The target is an NlpC/P60 family protein from Nocardioides.

Target sequence: MTSSTTTTAPTTAPTTAPTTQAPASSTTSSTSSVTNVAHVISTKKAGAKAKKKKARKRGLPTRRRALLKARSRTGAPYVYGGNGPRAFDCSGLTRWAYAKVGKYLPRTSSAQAGAVKRIRSPKRGDLVFFHNRGRVYHVGLYAGKNRVFHASRPGKPVGQERIWTSSVFFGRA

Starting binder sequence: SMEEFKAWMKENGLPFTMKTLKVLHQQFTQSPNYKGMTEESKKEADDFIAKIIAEAEEYEKQQQQ

Predicted starting complex, target first:
Amino acid sequence: MTSSTTTTAPTTAPTTAPTTQAPASSTTSSTSSVTNVAHVISTKKAGAKAKKKKARKRGLPTRRRALLKARSRTGAPYVYGGNGPRAFDCSGLTRWAYAKVGKYLPRTSSAQAGAVKRIRSPKRGDLVFFHNRGRVYHVGLYAGKNRVFHASRPGKPVGQERIWTSSVFFGRA
Amino acid sequence: SMEEFKAWMKENGLPFTMKTLKVLHQQFTQSPNYKGMTEESKKEADDFIAKIIAEAEEYEKQQQQ
Repeated sequence: MTSSTTTTAPTTAPTTAPTTQAPASSTTSSTSSVTNVAHVISTKKAGAKAKKKKARKRGLPTRRRALLKARSRTGAPYVYGGNGPRAFDCSGLTRWAYAKVGKYLPRTSSAQAGAVKRIRSPKRGDLVFFHNRGRVYHVGLYAGKNRVFHASRPGKPVGQERIWTSSVFFGRA
Repeated sequence: SMEEFKAWMKENGLPFTMKTLKVLHQQFTQSPNYKGMTEESKKEADDFIAKIIAEAEEYEKQQQQ
């Protein structure tokens, strides 16, 4: 019972992610303009194909654009408390991806489940919530074909896999 | 990967020591994510962290030479 659990227990509020004390990459937490600006500039050069691709991307629903952002982190390590851009936990990845497209999700998977509209038929980019008897313990992005894109566990890189349980439900941000 | 995990610790000012890694793992095992994992996934995560802890222990021994 160190007082750290009651105060600086940096860990108090948010699942104890050391992220609150990790200063540097805070610039990536949101409108990290550096990444987005450079990306936009680099994609301007391709004439008609760029126009066609940009038009399709601009027409995609927010959920699809969030999935594209999450996929850009394929291979990133799982770290408990990770918020991106370089390392993630499950809800850190979904929150980061949606923030990049202008939607804010709460920090934990349980809070995310309460903050989105429950849906029956998921589409790419919708959230997949994994639960035990209704208690949410994990979240990822629906990747189509009964697959989830997620940050799963230490030692397994951010990526895609088949949804391995029927104890899931879906939400739309 | 183990190298990316170590890089993350460095970026966050966390010393690469057995003590720090054990605290981090203890915090993780108390999380809803860990508690909701299958026993197989828990074992995989625990085994991965154990390998990192063993590496940190070896590093600490070399620093004392």

Nothing described here was measured; all structures and all effects on binding are computed predictions.

## Variant 1: F28T

Phe28, in the binder's second helix, lay against the target's Tyr78, Tyr80 and Pro154. With F28T, the binder was expected to bind more tightly, and this variant became the parent sequence. Thr28 retained only the Pro154 contact. Nearby, binder Pro32 met target Tyr137, while binder Asn33 lost its hydrogen bond to that residue's backbone. The smaller side chain may have let this region settle more comfortably.

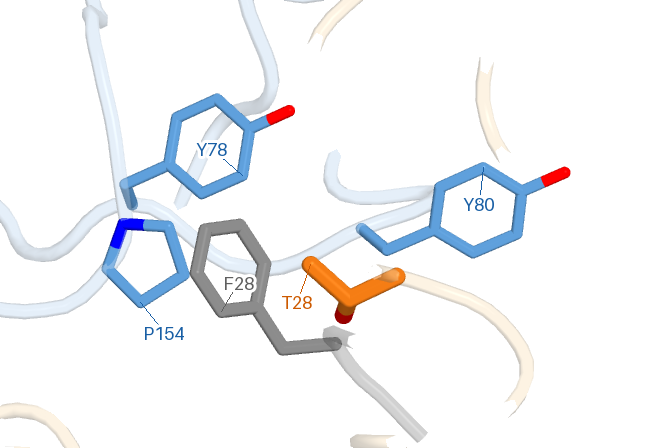
F28T beside target Tyr78, Tyr80 and Pro154, with the old side chain in gray, the new one in orange and target residues in blue. Dashes in these pictures mark polar contacts in a single prediction; the text follows the consensus of the predictions, so the two can differ.

## Variant 2: G36I

Gly36, in the binder's third helix, only grazed target Tyr137. G36I was predicted to impair binding severely and was discarded. No reliable bound arrangement emerged, perhaps because a branched side chain could not fit where glycine had needed almost no room.

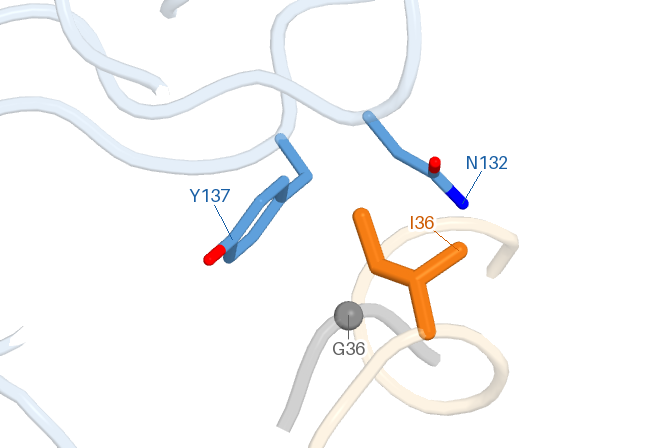
G36I, superimposed on the parent's pose, near target Asn132 and Tyr137.

## Variant 3: T28V

Binder Thr28 rested on target Pro154. By the model's reckoning, the T28V variant was a far weaker binder than the parent sequence, so threonine stayed. The variant could not be placed on the target with confidence. Valine resembles threonine in shape but has a methyl in place of the hydroxyl, suggesting that polarity mattered, although no hydrogen bond from Thr28 to the target was seen.

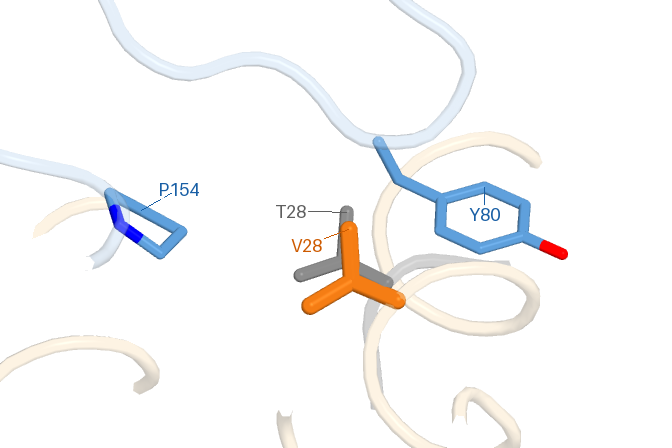
T28V beside target Tyr80 and Pro154.

## Variant 4: K19T

Lys19, in the binder's second helix, had no lasting contact with the target. With K19T, the binder was expected to bind about as tightly, and the mutation was not kept. The binder shifted, but Thr19 also found no regular partner, as befits a position outside the interface.

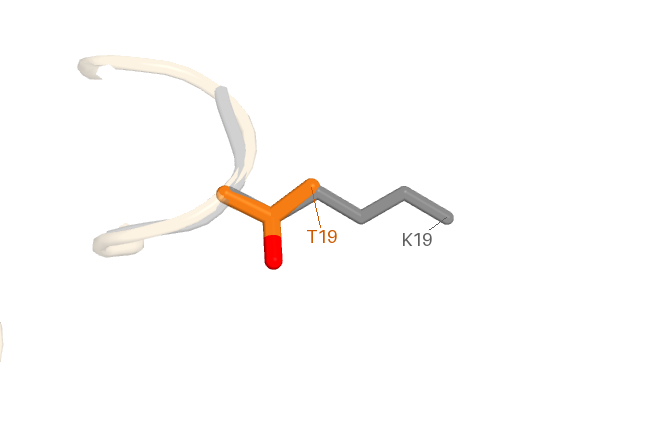
K19T, with the parent superimposed on the new pose and no target residue near enough to show.

## Variant 5: I49Y

Ile49, in the binder's fourth helix, touched target Pro154. I49Y was predicted to improve binding and entered the parent sequence. Tyr49 met the same proline, and a change in pose brought binder Ala7 against target Arg86. Aromatic rings often stack well on proline, which may account for the gain.

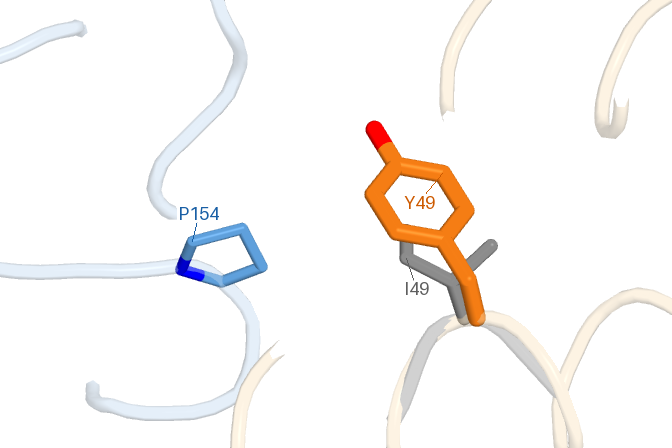
I49Y beside target Pro154, with the parent superimposed on the new pose.

## Variant 6: N33R

Asn33, in the binder's third helix, formed hydrogen bonds with target Tyr78 and His138. The model rated the N33R variant a much weaker binder than the parent sequence, and it was set aside. In an altered pose, Arg33 lay against His138 and hydrogen-bonded to it and to the backbone of target Ser152. However, the Tyr78 bond was gone and the new positive charge sat near target Arg153, both plausible costs.

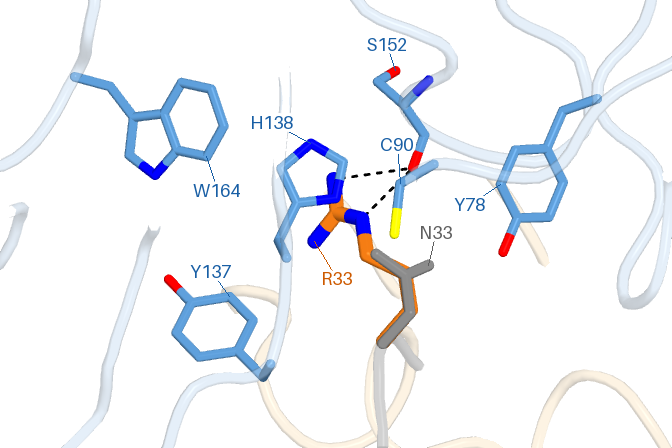
N33R among target Tyr78, Cys90, Tyr137, His138, Ser152 and Trp164.

## Variant 7: M37A

Met37, in a binder loop, lay against target Arg153. With M37A, the binder was expected to bind far less tightly, so methionine was retained. No dependable complex was predicted. An arginine offers a hydrocarbon stem as well as a charge, and alanine was presumably too short to cover it.

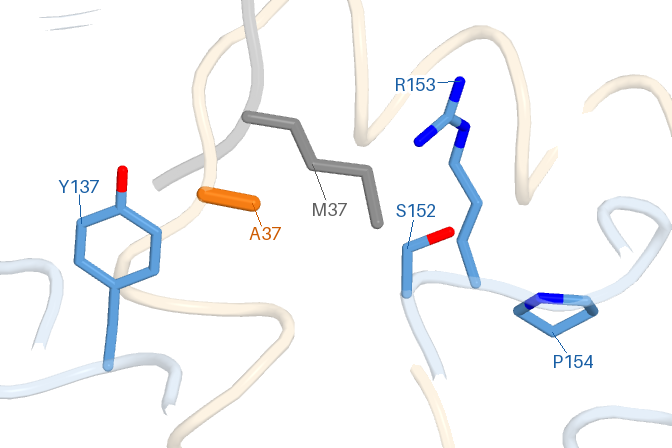
M37A near target Tyr137, Ser152, Arg153 and Pro154.

## Variant 8: W8Y

Trp8, in the binder's first helix, covered target Val79 and Ala87. W8Y made little difference to predicted binding, and the parent sequence stood. Tyr8 reached both residues despite some movement of the binder, suggesting that either aromatic side chain could serve this hydrophobic patch.

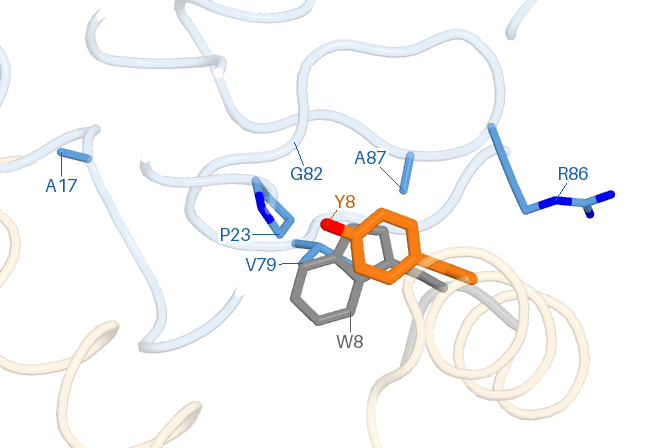
W8Y with nearby target residues, including Val79, Arg86 and Ala87.

## Variant 9: F48S

Phe48, in the binder's fourth helix, lay across target Pro154 and Gly155. By the model's reckoning, the F48S variant bound far more weakly than the parent sequence, and it was dropped. Its position on the target was uncertain. A small, polar serine likely could not replace the broad face that phenylalanine presented to this loop.

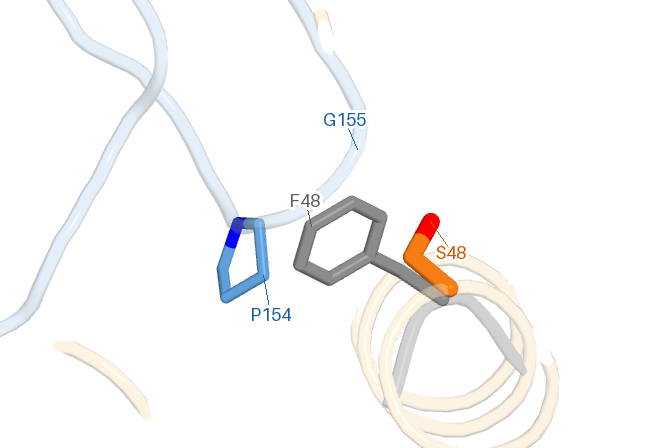
F48S, superimposed on the parent's pose, beside target Pro154 and Gly155.

## Variant 10: N33F

Binder Asn33, the hydrogen-bonding partner of target Tyr78 and His138, was next changed to phenylalanine. With N33F, much looser binding was expected, and asparagine again stayed. The model found no convincing placement. A phenyl ring can make neither hydrogen bond and, like arginine, may have been too large for the site.

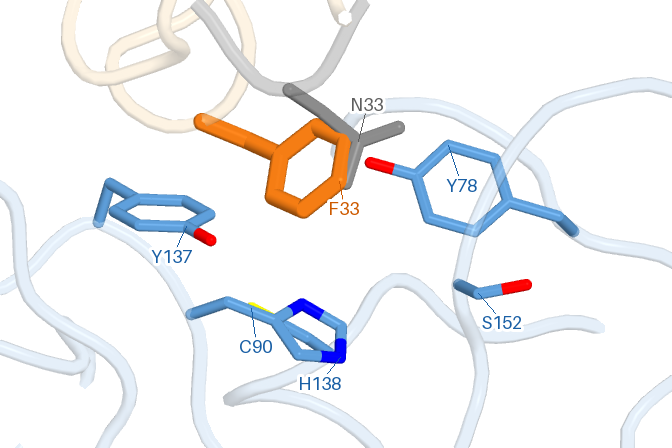
N33F among target Tyr78, Cys90, Tyr137, His138 and Ser152.

## Variant 11: E11W

Glu11, in the binder's first helix, leaned on target Arg86 and formed a salt bridge with it. E11W left predicted binding about the same and was not adopted. Trp11 still touched Arg86, but the pose moved, and both the salt bridge and binder Ala7's contact with Arg86 disappeared. Packing of the indole ring against arginine may have offset these losses.

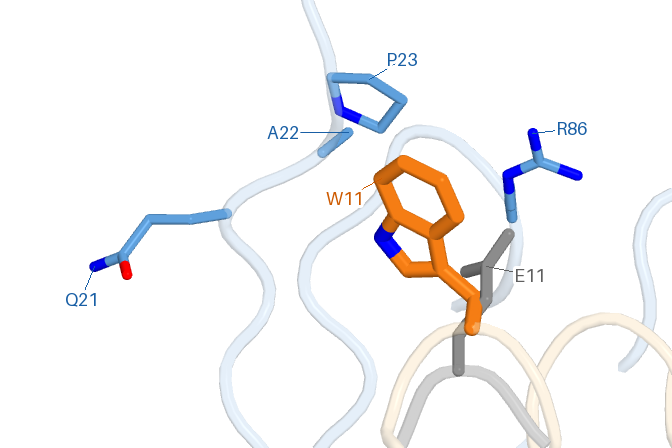
E11W near target Gln21, Ala22, Pro23 and Arg86.

## Variant 12: T28L and A45T

Binder Thr28 and Ala45, the latter in the fourth helix, both touched target Pro154. The model made the variant carrying T28L and A45T a far weaker binder than the parent sequence, and neither mutation was kept. Both new residues still met Pro154 in a shifted pose, and Leu28 also reached target Tyr80. Binder Asn33 regained its bond to the backbone of target Tyr137, while binder Ala7 left target Arg86. Crowding around the proline was a possible cause, but the two mutations' effects could not be separated.

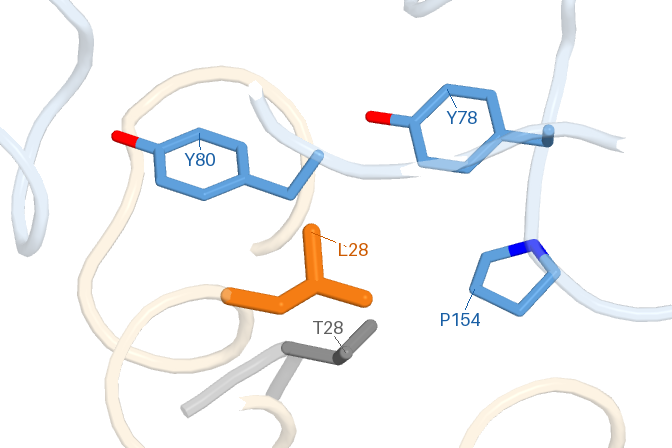
T28L beside target Tyr78, Tyr80 and Pro154.

## Variant 13: S41Q

Ser41, in the binder's fourth helix, contacted target Arg153. With S41Q, the binder was expected to bind more tightly, and the mutation was carried forward. Gln41 touched both Arg153 and target Trp164, although the binder moved and its Ala7 lost contact with target Arg86. The longer side chain probably helped by reaching the tryptophan.

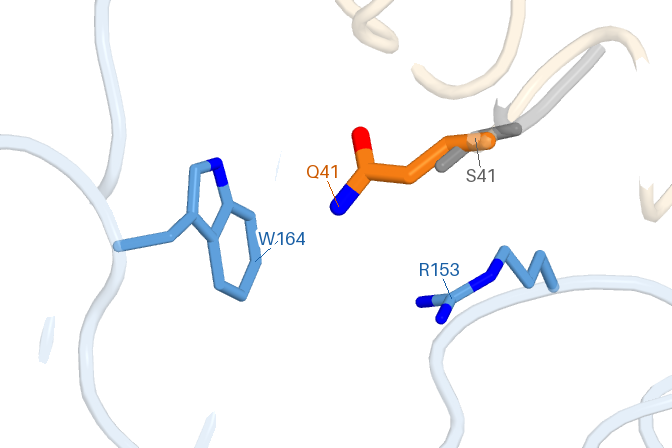
S41Q beside target Arg153 and Trp164.

## Variant 14: F5V and S31A

Phe5, in the binder's first helix, covered target Pro77 and Val79, while Ser31, in a binder loop, touched target Tyr80. Together, F5V and S31A were predicted to impair binding greatly, and both were discarded. The pose changed but each residue kept its partners, so the contacts alone did not explain the result. Either smaller side chain might have fitted less snugly.

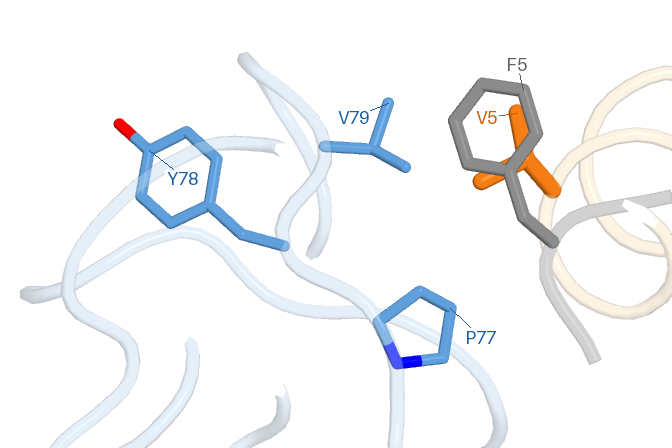
F5V beside target Pro77, Tyr78 and Val79.

## Variant 15: M37D

Binder Met37, still resting on target Arg153, was replaced with aspartate. The M37D variant was computed to be a much weaker binder than the parent sequence and went no further. Asp37 only brushed target Tyr137 and Arg153 and formed no salt bridge. As with alanine, the likely fault was the loss of a long nonpolar side chain.

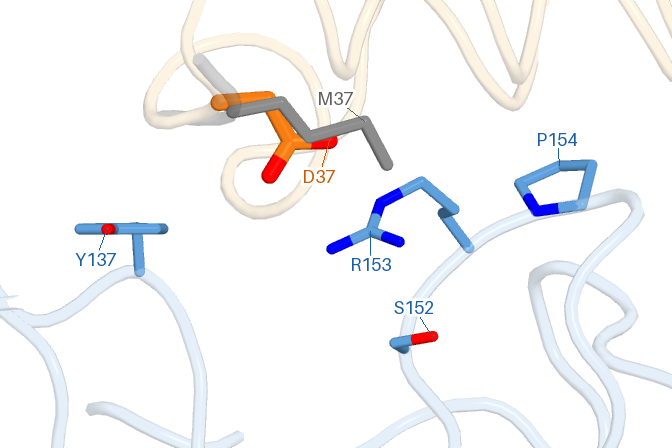
M37D near target Tyr137, Ser152, Arg153 and Pro154.

## Variant 16: G13S and A45V

Gly13, in a binder loop, made no consistent target contact, whereas binder Ala45 touched target Pro154. With G13S and A45V, the binder was expected to bind less tightly, leaving the parent sequence unchanged. Ser13 remained without a partner, and Val45 met target Arg153 as well as Pro154 in an adjusted pose. Either bulk at position 45 or reduced loop flexibility at position 13 could have been responsible.

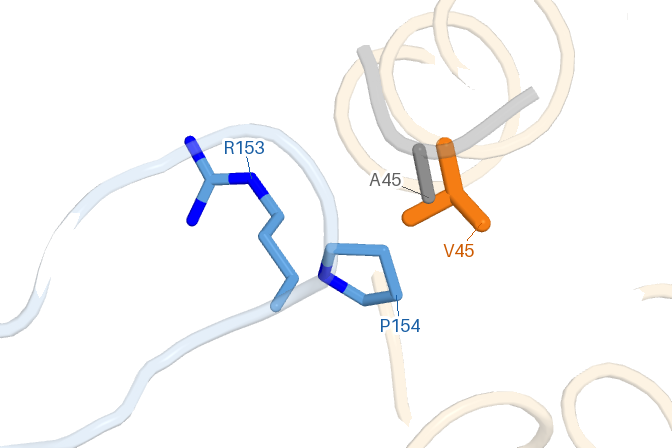
A45V beside target Arg153 and Pro154.

## Variant 17: Q41E

Binder Gln41 spanned target Arg153 and Trp164. Q41E was predicted to impair binding and was not retained. Glu41 stayed against Arg153 and formed a salt bridge with it, but lost Trp164. The ion pair apparently did not make up for the missing contact with the ring.

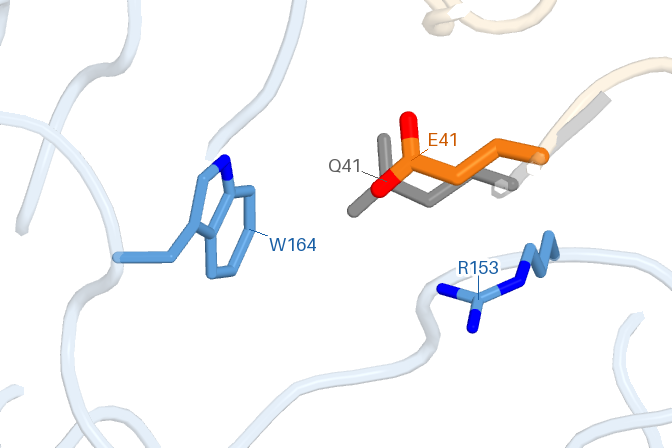
Q41E beside target Arg153 and Trp164.

## Variant 18: Q41M

The same Gln41, lying against target Arg153 and Trp164, was then changed to methionine. By the model's reckoning, the Q41M variant was a stronger binder than the parent sequence, which it replaced. Met41 kept both partners, and binder Trp8 gained a contact with target Arg86. A flexible nonpolar chain likely suited the arginine stem and tryptophan ring better than an amide did.

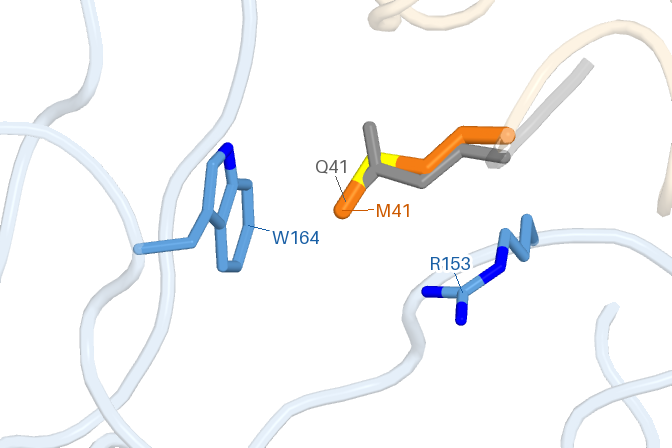
Q41M beside target Arg153 and Trp164.

## Variant 19: E4A and P32R

Glu4, in the binder's first helix, touched target Pro77, and Pro32, in its third, now only skimmed target Tyr137. With E4A and P32R, tighter binding was expected, and both were kept. Ala4 still met Pro77. Arg32 lay against target Arg135 and Tyr137 and hydrogen-bonded to target Ser110 and the backbone of target Val136. As the pose shifted, binder Asn33 gained a bond to the backbone of target Ser152, and binder Trp8 left target Arg86. The new interactions may have outweighed repulsion between Arg32 and Arg135, but neither mutation was tested alone.

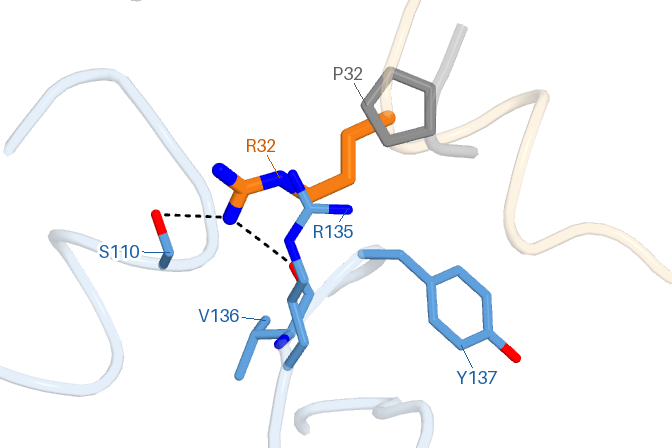
P32R among target Ser110, Arg135, Val136 and Tyr137.

## The resulting design

Variant 19 was the best of the series. It carried E4A, F28T, P32R, S41M and I49Y, had a confidently modelled interface, and was predicted to bind far better than the starting design.

Final binder sequence: SMEAFKAWMKENGLPFTMKTLKVLHQQTTQSRNYKGMTEEMKKEADDFYAKIIAEAEEYEKQQQQ

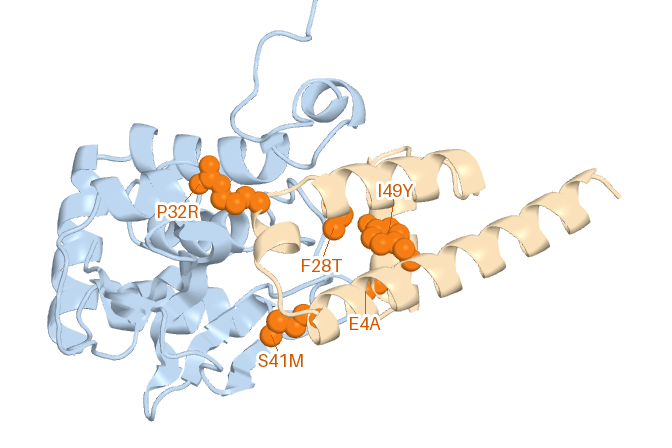
The final complex, with the target in pale blue, the binder in pale orange and side chains that differ from the start as orange spheres.

## What the predictions favored

Around the target's Arg153, Pro154 and Gly155 loop, the predictions favored packing over added charge. The preferred binder residues were aromatic at 48 and 49 and methionine at 37 and 41, with Met41 also reaching target Trp164. Binder Glu44 supplied a salt bridge to Arg153 but was never varied. Beside Pro154, small, polar threonine did best at binder position 28. Alanine remained the safer choice at 45, though larger residues there were tried only in double mutants.

In the binder's third helix, the predictions favored glycine at 36 and asparagine at 33, hydrogen-bonded to target Tyr78 and His138. Arginine at 32 was favored in combination with alanine at 4. The first helix covered target Pro77, Val79, Arg86 and Ala87, and it tolerated tyrosine at 8 or tryptophan at 11.

The changes to avoid, on these predictions, were added bulk at binder positions 33 or 36, valine at 28, short side chains at 37 or 48, simultaneous trimming of Phe5 and Ser31, and acidic residues at 37 or 41, despite the neighboring target arginine.